# Fitting an antibody to a bacterial pleckstrin homology domain

This site asks a binder to handle several kinds of chemistry at once. Acidic side chains share its strands with aromatic rings, while neighbouring loops and a helix mix greasy patches with charges of both signs. Covering such a surface means burying hydrophobic groups without stranding polar ones.

The target is a pleckstrin homology domain-containing protein from Bacillota, and the binder is an antibody Fv with heavy and light chains. All structures and outcomes here come from computer models, and none has been checked in the laboratory.

Target sequence: MGRKVLFTEEALILKLTGALSLFALKKEIRIPYKAIEDAFVGYFKAPMWMLKMPGTAIPLLNIYEGTFRYRKEWYFLSYEHKVPLVNLELDGSQKYKHIIFEMQNPQEILDELSKRL

Starting antibody: VH: DVQLQESGPSLVKPSQTLSLTCSVTGDSKSASRISWIRKFPGNRLEYMGFVTYSGFQQYNPSLKSRISITRDTSKNQYYLDLNSVTTEDTATYYCANSPFDYWGQGTLVTVSA VL: DIVLTQSPATLSVTPGNSVSLSCRASQSVSRSLHWYQQKSHESPRLLIKYASKLMSGIPSRFSGSGSGTDFTLSINSVETEDFGMYFCQQKIEEPTTFGGGTKLEIK

Structure prediction before any mutation:
């Protein structure tokens, strides 16, 4: 399944390709560097009562793709495995407060992102 | 600006639960993630964990079995509970916001029989 | 966990001289290394984020450098208000961890 990250001058762009874009009902997310309050690699367990708005969740398979709402905050989730994920916490200027996604090498994403923060 | 202030007992007996409150005031329109950090005698800092405005928590694995961080958004207060304390939990406890640019003044908690 | 080793543990300096404080990580933290100052009876204060970005309101005599595993906090022309503890912190992976600190004291 395809996730790509592009680093532009002002923003990180997360692109979803193939089936992931269908499950998430979204092809890409633009995240301005100035909006990022925190970025780290860590585990995430989705709360039990997240609302899909819109997205795909198969909790028994740990599959979460798309836009979710939980206790008045918007989450963008894109992961399928119980592995360390890229976690981005935003400052409230964007729709999403939390953007959490799986990458083959999440540390490389953080390495590149840290140069721009 | 955001102001944080820790409160709670300064003395706790071994095997009991240490309970602290972080009161948040000021202009924090977007809810910040609140973290708890403690400083031991000898100046070692240990990150304990956080809770977000929505109530999502993450804990330092070293404390996972004993720690609970919760919040009450109607009071704008955040709570730390640390179970089964020993004298090794004697420390100054701080709360801080997400980017760690605002910290409370700290509260010393002594665990002694 | 990522271990941060700060050296020296104590650094004695005469006001007006310059100093450098070291922080070494047990594995690469890229540029996600942050510096704090804690004066006596005060809370920690964030000085520098992402190795080299000076926080607003921090005097320009403070600077940071490094990437990967080796990081330095430099203070040009130390002033009496600068004495206290200095901590480094990594935030690249959970759990975030702190160094053991360097005490900057008057010579």
């Amino acid at each position: 399944m395809g996730r790509k990250v592009l680093f532009t001058e002002e923003a990180l762009i997360l692109k979803l390709t193939g089936a992931l874009s269908l499950f998430a009902l979204k092809k890409e997310i633009r995240i301005p560097y100035k909006a990022i309050e925190d970025a780290f690699v860590g585990y995430f367990k989705a709360p039990m009562w997240m609302l899909k708005m819109p997205g795909t969740a198969i909790p028994l398979l740990n599959i979460y793709e798309g836009t979710f709402r939980y206790r008045k905050e918007w989450y963008f989730l894109s992961y399928e495995h119980k592995v360390p994920l890229v976690n981005l916490e935003l400052d409230g200027s964007q729709k999403y407060k939390h953007i959490i996604f799986e990458m083959q090498n999440p540390q490389e994403i953080l390495d590149e992102l840290s140069k721009r923060l | 600006d955001v102001q944080l202030q820790e409160s709670g007992p300064s003395l706790v007996k071994p095997s009991q639960t240490l309970s602290l409150t972080c009161s948040v005031t000021g202009d924090s329109k977007s809810a910040s993630r609140i973290s708890w950090i403690r400083k031991f005698p000898g100046n070692r800092l240990e990150y304990m964990g956080f809770v977000t405005y929505s109530g999502f928590q993450q804990y330092n694995p070293s404390l996972k079995s004993r720690i609970s961080i919760t919040r009450d958004t109607s009071k704008n207060q955040y709570y730390l509970d640390l179970n089964s304390v020993t004298t090794e939990d004697t420390a100054t406890y701080y709360c801080a916001n997400s980017p760690f640019d605002y910290w409370g003044q700290g509260t010393l908690v002594t665990v002694s029989a | 966990d990522i271990v941060l080793t700060q050296s020296p543990a104590t650094l004695s300096v005469t006001p007006g001289n310059s100093v450098s404080l070291s922080c070494r990580a047990s594995q690469s933290v890229s540029r996600s290394l942050h510096w704090y100052q804690q004066k006596s009876h005060e809370s920690p204060r964030l000085l520098i984020k992402y190795a080299s970005k000076l926080m607003s309101g921090i005097p320009s005599r403070f600077s940071g450098s490094g990437s990967g595993t080796d990081f330095t906090l430099s203070i040009n022309s130390v002033e009496t208000e600068d004495f206290g503890m200095y901590f480094c912190q990594q935030k690249i992976e959970e759990p975030t961890t702190f160094g053991g600190g360097t005490k900057l004291e008057i010579k």

Numbering runs sequentially along each chain, without an antibody numbering scheme. Each candidate is built from, and compared with, the best design so far, called the working design.

## Heavy S54R + light Y50T

What happens with arginine in CDR-H2 and threonine in CDR-L2?

Prediction: The pair greatly diminishes binding and is dropped. Heavy S54 normally hydrogen-bonds to target E73 and Y75, while light Y50 rests against target S114 and L117. The candidate has no reliable pose, so crowding by the arginine and loss of the ring are both possible causes.

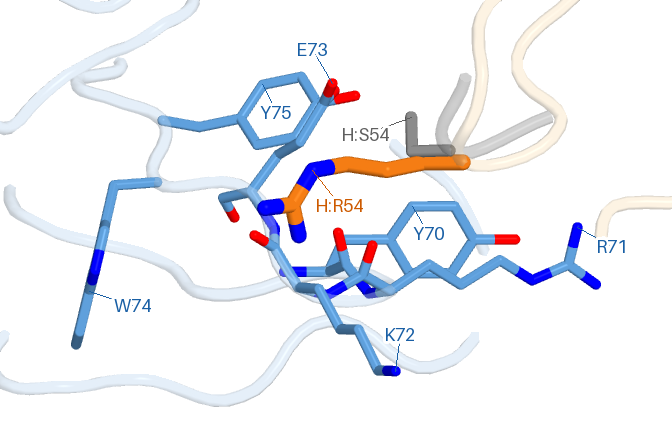
Heavy S54R laid onto the earlier pose near target Y70, E73 and Y75, with the old side chain gray, the new one orange and target residues blue. In every panel, a dashed line is a polar contact in that particular model; the text follows the consensus of the predictions, so the two can differ.

## Heavy S98Y

How does a tyrosine fare in CDR-H3?

Prediction: This is a far weaker binder, and serine stays. Heavy S98 only grazes target E37 and D38, and the model cannot place the tyrosine version with confidence. A position that makes little contact may still have little room.

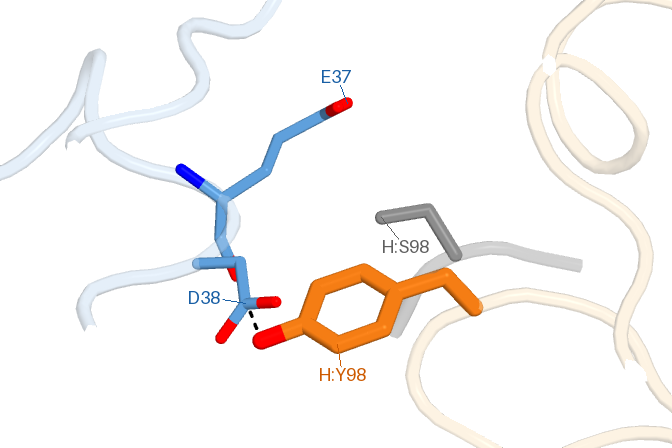
Heavy S98Y beside target E37 and D38.

## Heavy S30T

Does an extra methyl group in CDR-H1 matter?

Prediction: Binding is essentially unchanged. Neither serine nor threonine makes lasting contact with the target, so the methyl presumably has nothing to pack against. The substitution is not kept.

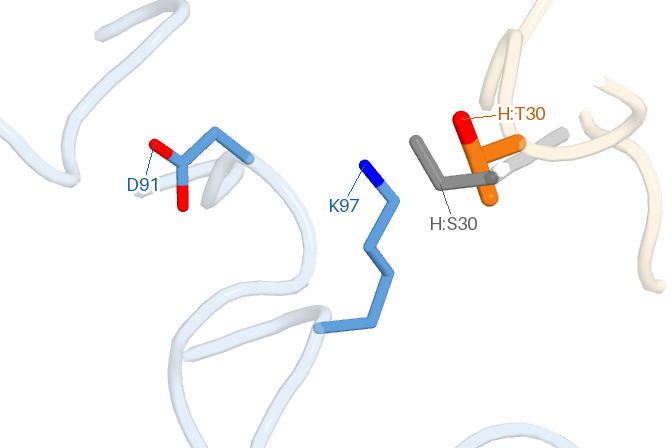
Heavy S30T with target D91 and K97.

## Heavy S54K + light Y50D

What about lysine in CDR-H2 with aspartate in CDR-L2?

Prediction: Binding falls sharply, and the pair is discarded. Again no dependable pose emerges. Lysine could in principle pair with target E73, but it is much longer than serine, and aspartate is a poor substitute for a ring lying against target L117. Either could be responsible.

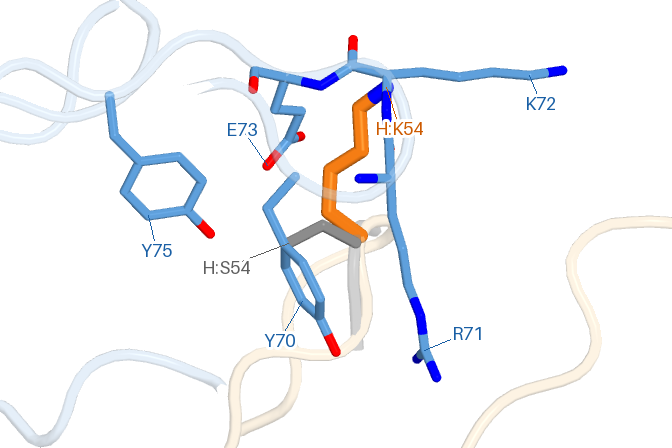
Heavy S54K laid onto the earlier pose near target Y70, E73 and Y75.

## Heavy R33H + heavy Y53H

What do histidines do in CDR-H1 and CDR-H2?

Prediction: They make a poorer binder and are left behind. Heavy R33 forms a salt bridge with target D38, whereas heavy Y53 merely brushes target E73. Histidine is shorter than arginine and mostly neutral, so losing the bridge is a plausible cause, though the candidate's pose is too uncertain to show it.

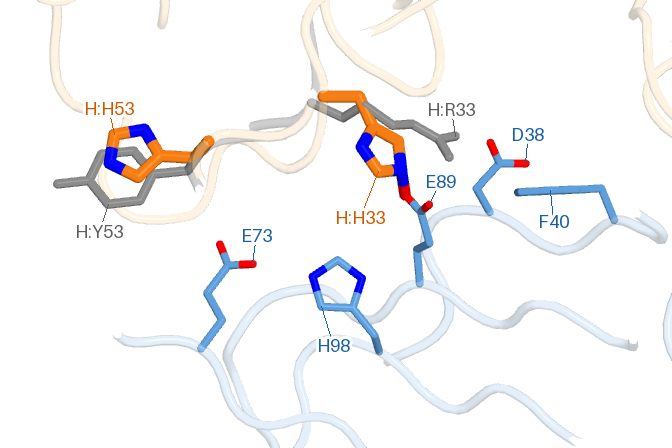
Heavy R33H + heavy Y53H among target D38, F40, E73, E89 and H98.

## Heavy S54A

What follows from removing this CDR-H2 hydroxyl?

Prediction: Binding holds about level, and the working design keeps serine. Alanine gives up the hydrogen bonds to target E73 and Y75 and leans on target Y70 instead. Elsewhere, heavy R33 loses its packing on target D38, and light R31 and E94 lose backbone hydrogen bonds. The hydroxyl appears dispensable, so any trouble with arginine or lysine here would more likely come from size or charge.

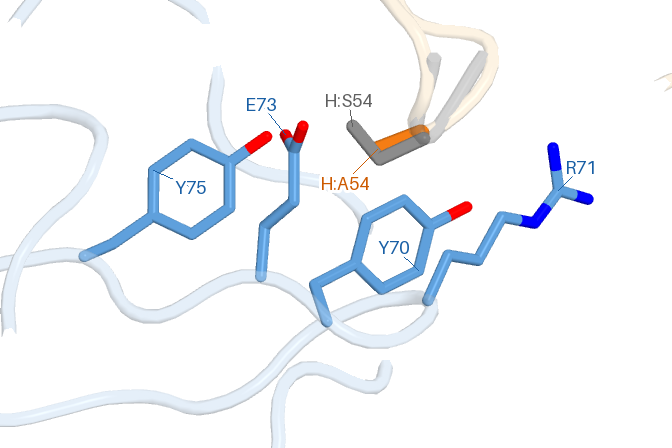
Heavy S54A near target Y70, E73 and Y75.

## Heavy R33K + light R31N

How do lysine in CDR-H1 and asparagine in CDR-L1 compare with two arginines?

Prediction: The candidate is a weaker binder and is set aside. Heavy K33 forms salt bridges with target D38 and E89, but its packing shifts from D38 to E89. Light N31 still touches target S114, yet loses the backbone hydrogen bond to it and the contact with target K115. The added salt bridge does not secure a gain.

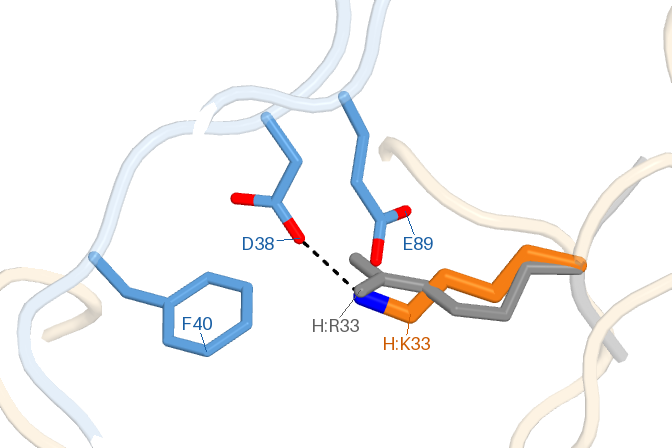
Heavy R33K with target D38, F40 and E89.

## Heavy S30D

What does a negative charge do in CDR-H1?

Prediction: It diminishes binding, so serine remains. Like serine, aspartate makes no stable contact with the target, but heavy R33 stops packing on target D38 and heavy S54 on target E73. The effect seems indirect, perhaps a shifted loop or repulsion from the acidic strands.

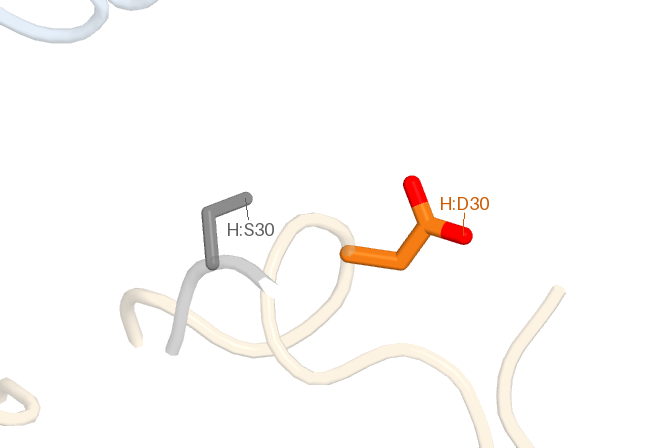
Heavy S30D, with the old binder laid onto the new pose and no target residue close enough to draw.

## Heavy R33K + light R31K

What if both arginines become lysine, preserving their charge?

Prediction: This is a poorer binder and goes no further. Heavy K33 again bridges target D38 and E89. Light K31 keeps the backbone hydrogen bond to target S114 but loses touch with K115. Both lysine-33 candidates decline, which casts suspicion on heavy R33K, although both also lose the K115 contact.

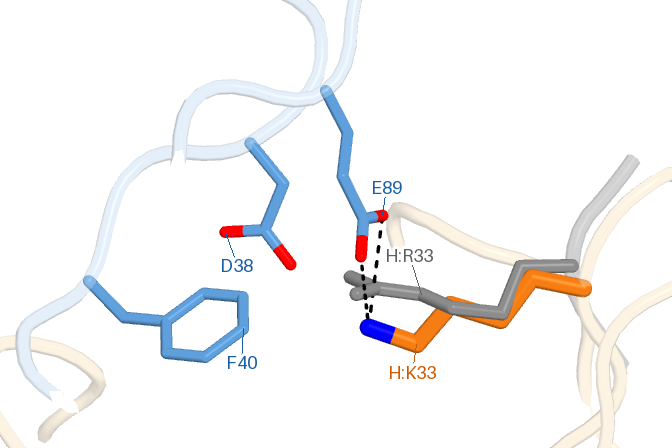
Heavy R33K beside target D38, F40 and E89.

## Light I92L

Does the branching of this CDR-L3 side chain matter?

Prediction: There is no appreciable change, and isoleucine stays. Leucine preserves the backbone hydrogen bond with target V41 and the packing on target L110. Heavy R33's packing on target D38 and light R31's hydrogen bond to target S114 drop away without evident cost. Either aliphatic shape seems to serve.

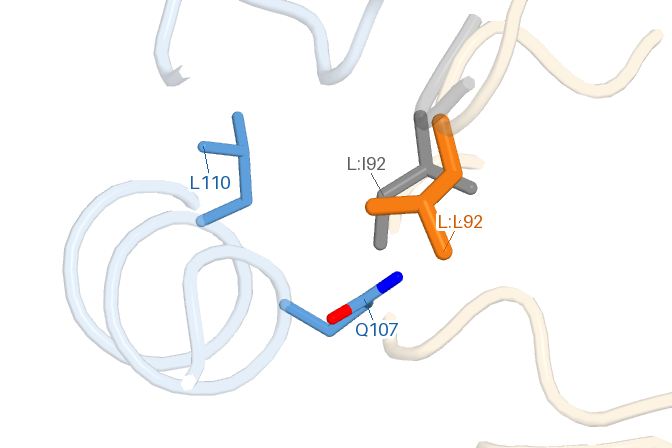
Light I92L next to target Q107 and L110.

## Light R31M + light Y50K

How do methionine in CDR-L1 and lysine in CDR-L2 fare?

Prediction: Binding is greatly diminished, and neither is kept. The original residues both lie against target S114, with light R31 also reaching K115 and light Y50 reaching L117. The candidate yields no trustworthy pose. Every replacement of light Y50 has now accompanied a large loss, suggesting that the ring matters, though it has never been changed alone.

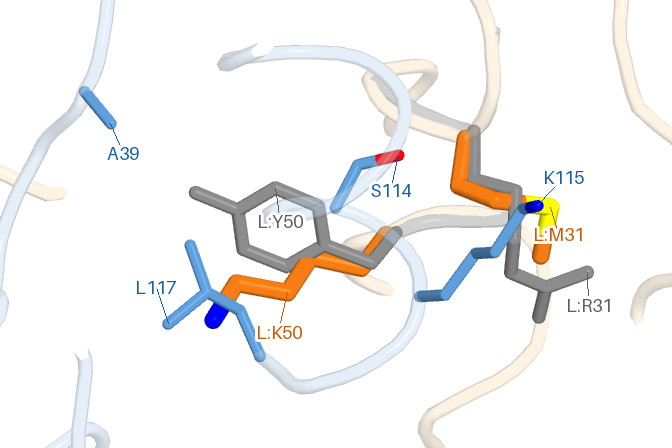
Light Y50K + light R31M laid onto the earlier pose near target S114, K115 and L117.

## Heavy F56I

What happens when a CDR-H2 ring becomes a branched aliphatic group?

Prediction: The substitution strongly boosts binding and joins the working design. Phenylalanine packs only on target F44, whereas isoleucine also reaches target P47, Y70 and Y75. The smaller side chain apparently settles into a hydrophobic hollow between loop and strands that the flat ring fits less well. As the only change, it earns the credit.

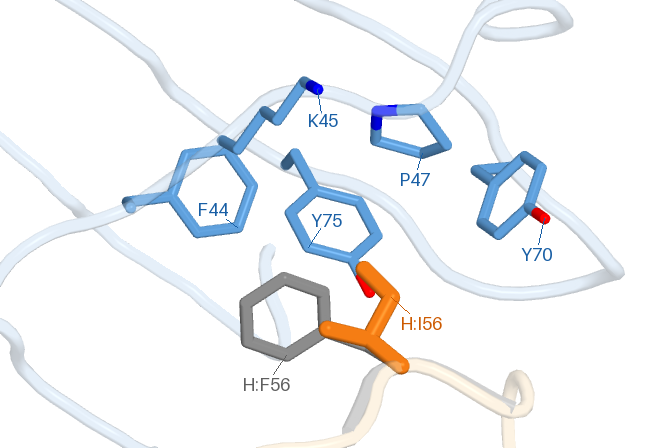
Heavy F56I among target F44, P47, Y70 and Y75.

## Light R31Y + light E94M

What comes of replacing charged residues in CDR-L1 and CDR-L3 with neutral ones?

Prediction: The result is a stronger binder, and both substitutions are carried forward. The contacts stay the same: light Y31 engages target S114 and K115, while light M94 packs on target F40 and keeps the backbone hydrogen bond with V41. Methionine may suit the F40 ring better than glutamate does, and tyrosine removes a positive charge beside K115. Their contributions cannot be separated here.

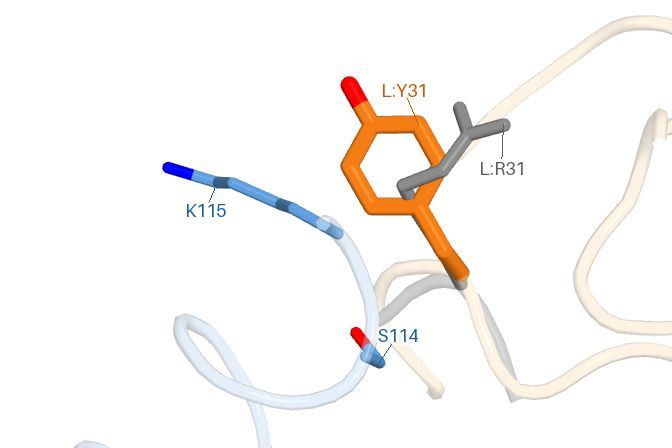
Light R31Y against target S114 and K115.

## Heavy P99L + light S30G

What is the effect of leucine in CDR-H3 with glycine in CDR-L1?

Prediction: Binding stays much the same, and the pair is not adopted. Heavy L99 packs on target E37, which proline only skims. Light G30 gives up serine's hydrogen bonds to target D111 and S114, while light S28 picks up one to D111. These changes may offset each other, or each may matter little.

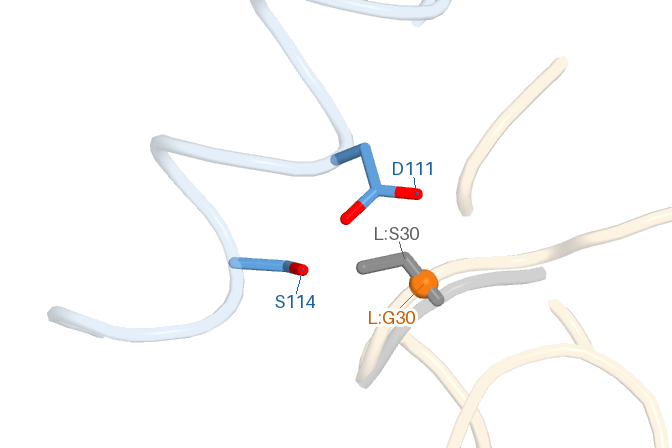
Light S30G near target D111 and S114.

## Heavy Q58N + light S30G

What if that glycine comes with a shorter amide in CDR-H2?

Prediction: This combination boosts binding and becomes the working design. Heavy N58 loses glutamine's hydrogen bond to the backbone of target Y43 and sits only loosely by F40 and Y43. Light G30 again makes just faint contact with target D111 and S114. These losses do not explain the gain. Glycine brought no benefit with its previous partner, which hints at a role for asparagine without isolating it.

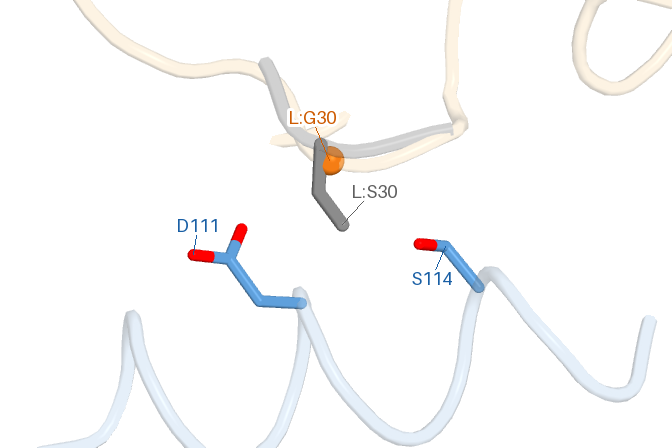
Light S30G beside target D111 and S114.

## Heavy R33Q + heavy T52R

What happens when arginine moves from CDR-H1 to CDR-H2?

Prediction: The candidate is about as good a binder, and the working design stands. Heavy R33 by now bridges both target D38 and E89, and glutamine forfeits those salt bridges. Heavy R52 takes over E89, adds a hydrogen bond to threonine's packing on target H98, and touches target F44. Heavy S54 switches to a backbone hydrogen bond with target E73. The new arginine plausibly compensates for the old one.

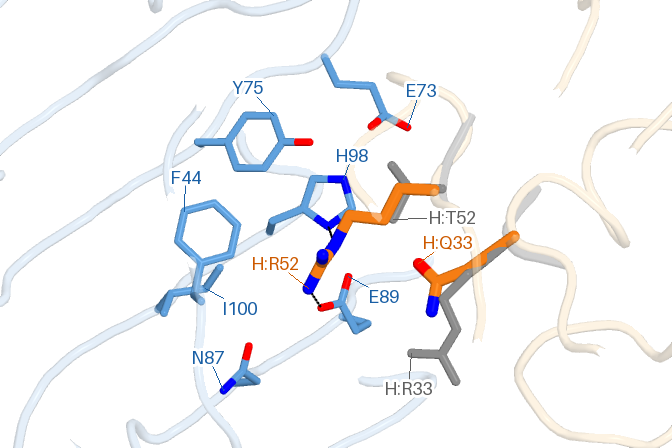
Heavy T52R + heavy R33Q near target F44, E89 and H98.

## Light Y31N

How does a small amide compare with the CDR-L1 tyrosine?

Prediction: Binding barely moves, and tyrosine is retained. Asparagine keeps the backbone hydrogen bond to target S114 and the packing on S114 and K115. The ring therefore seems unnecessary, so the earlier gain may owe more to light E94M or to removing arginine's charge. It also adds to the suspicion on heavy R33K in its pairing with light R31N, although the background differs.

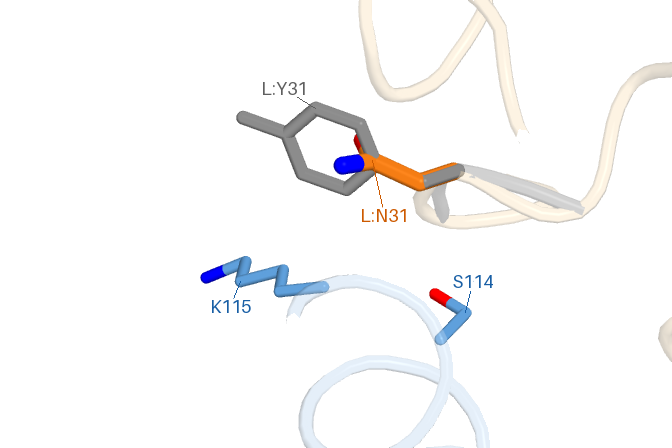
Light Y31N against target S114 and K115.

## The final design

The best design carries heavy F56I + heavy Q58N + light S30G + light R31Y + light E94M. It is expected to be a much stronger binder than the starting antibody, and its interface is modelled with confidence.

Final antibody: VH: DVQLQESGPSLVKPSQTLSLTCSVTGDSKSASRISWIRKFPGNRLEYMGFVTYSGIQNYNPSLKSRISITRDTSKNQYYLDLNSVTTEDTATYYCANSPFDYWGQGTLVTVSA VL: DIVLTQSPATLSVTPGNSVSLSCRASQSVGYSLHWYQQKSHESPRLLIKYASKLMSGIPSRFSGSGSGTDFTLSINSVETEDFGMYFCQQKIEMPTTFGGGTKLEIK

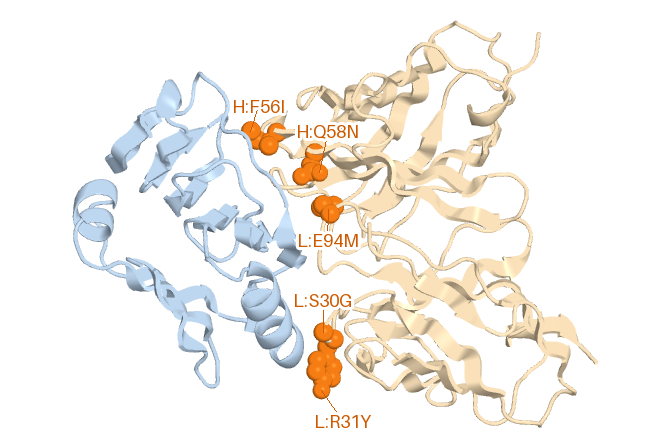
The final complex, with the target pale blue, the binder pale orange and side chains that differ from the start as orange spheres.

## What this target wants

Most clearly, the predictions favor a compact, branched hydrophobe at heavy 56, nestled among target F44, P47, Y70 and Y75. Nearby, heavy 54 works with a small residue, either serine or alanine.

They also favor positive charge facing target D38 and E89, supplied by heavy R33 and, for D38, light K91. Arginine at heavy 52 may stand in for heavy R33.

In the light chain, the favored design makes backbone hydrogen bonds to target V41 through positions 92 and 94, with isoleucine or leucine against target L110 and methionine against F40. Light Y50 covers target S114 and L117, and light 31 accepts neutral tyrosine or asparagine.

The models argue against tyrosine at heavy 98 and aspartate at heavy 30. With less certainty, since these changes came only in pairs, they also discourage long cations at heavy 54, lysine or histidine at heavy 33, and replacing light Y50.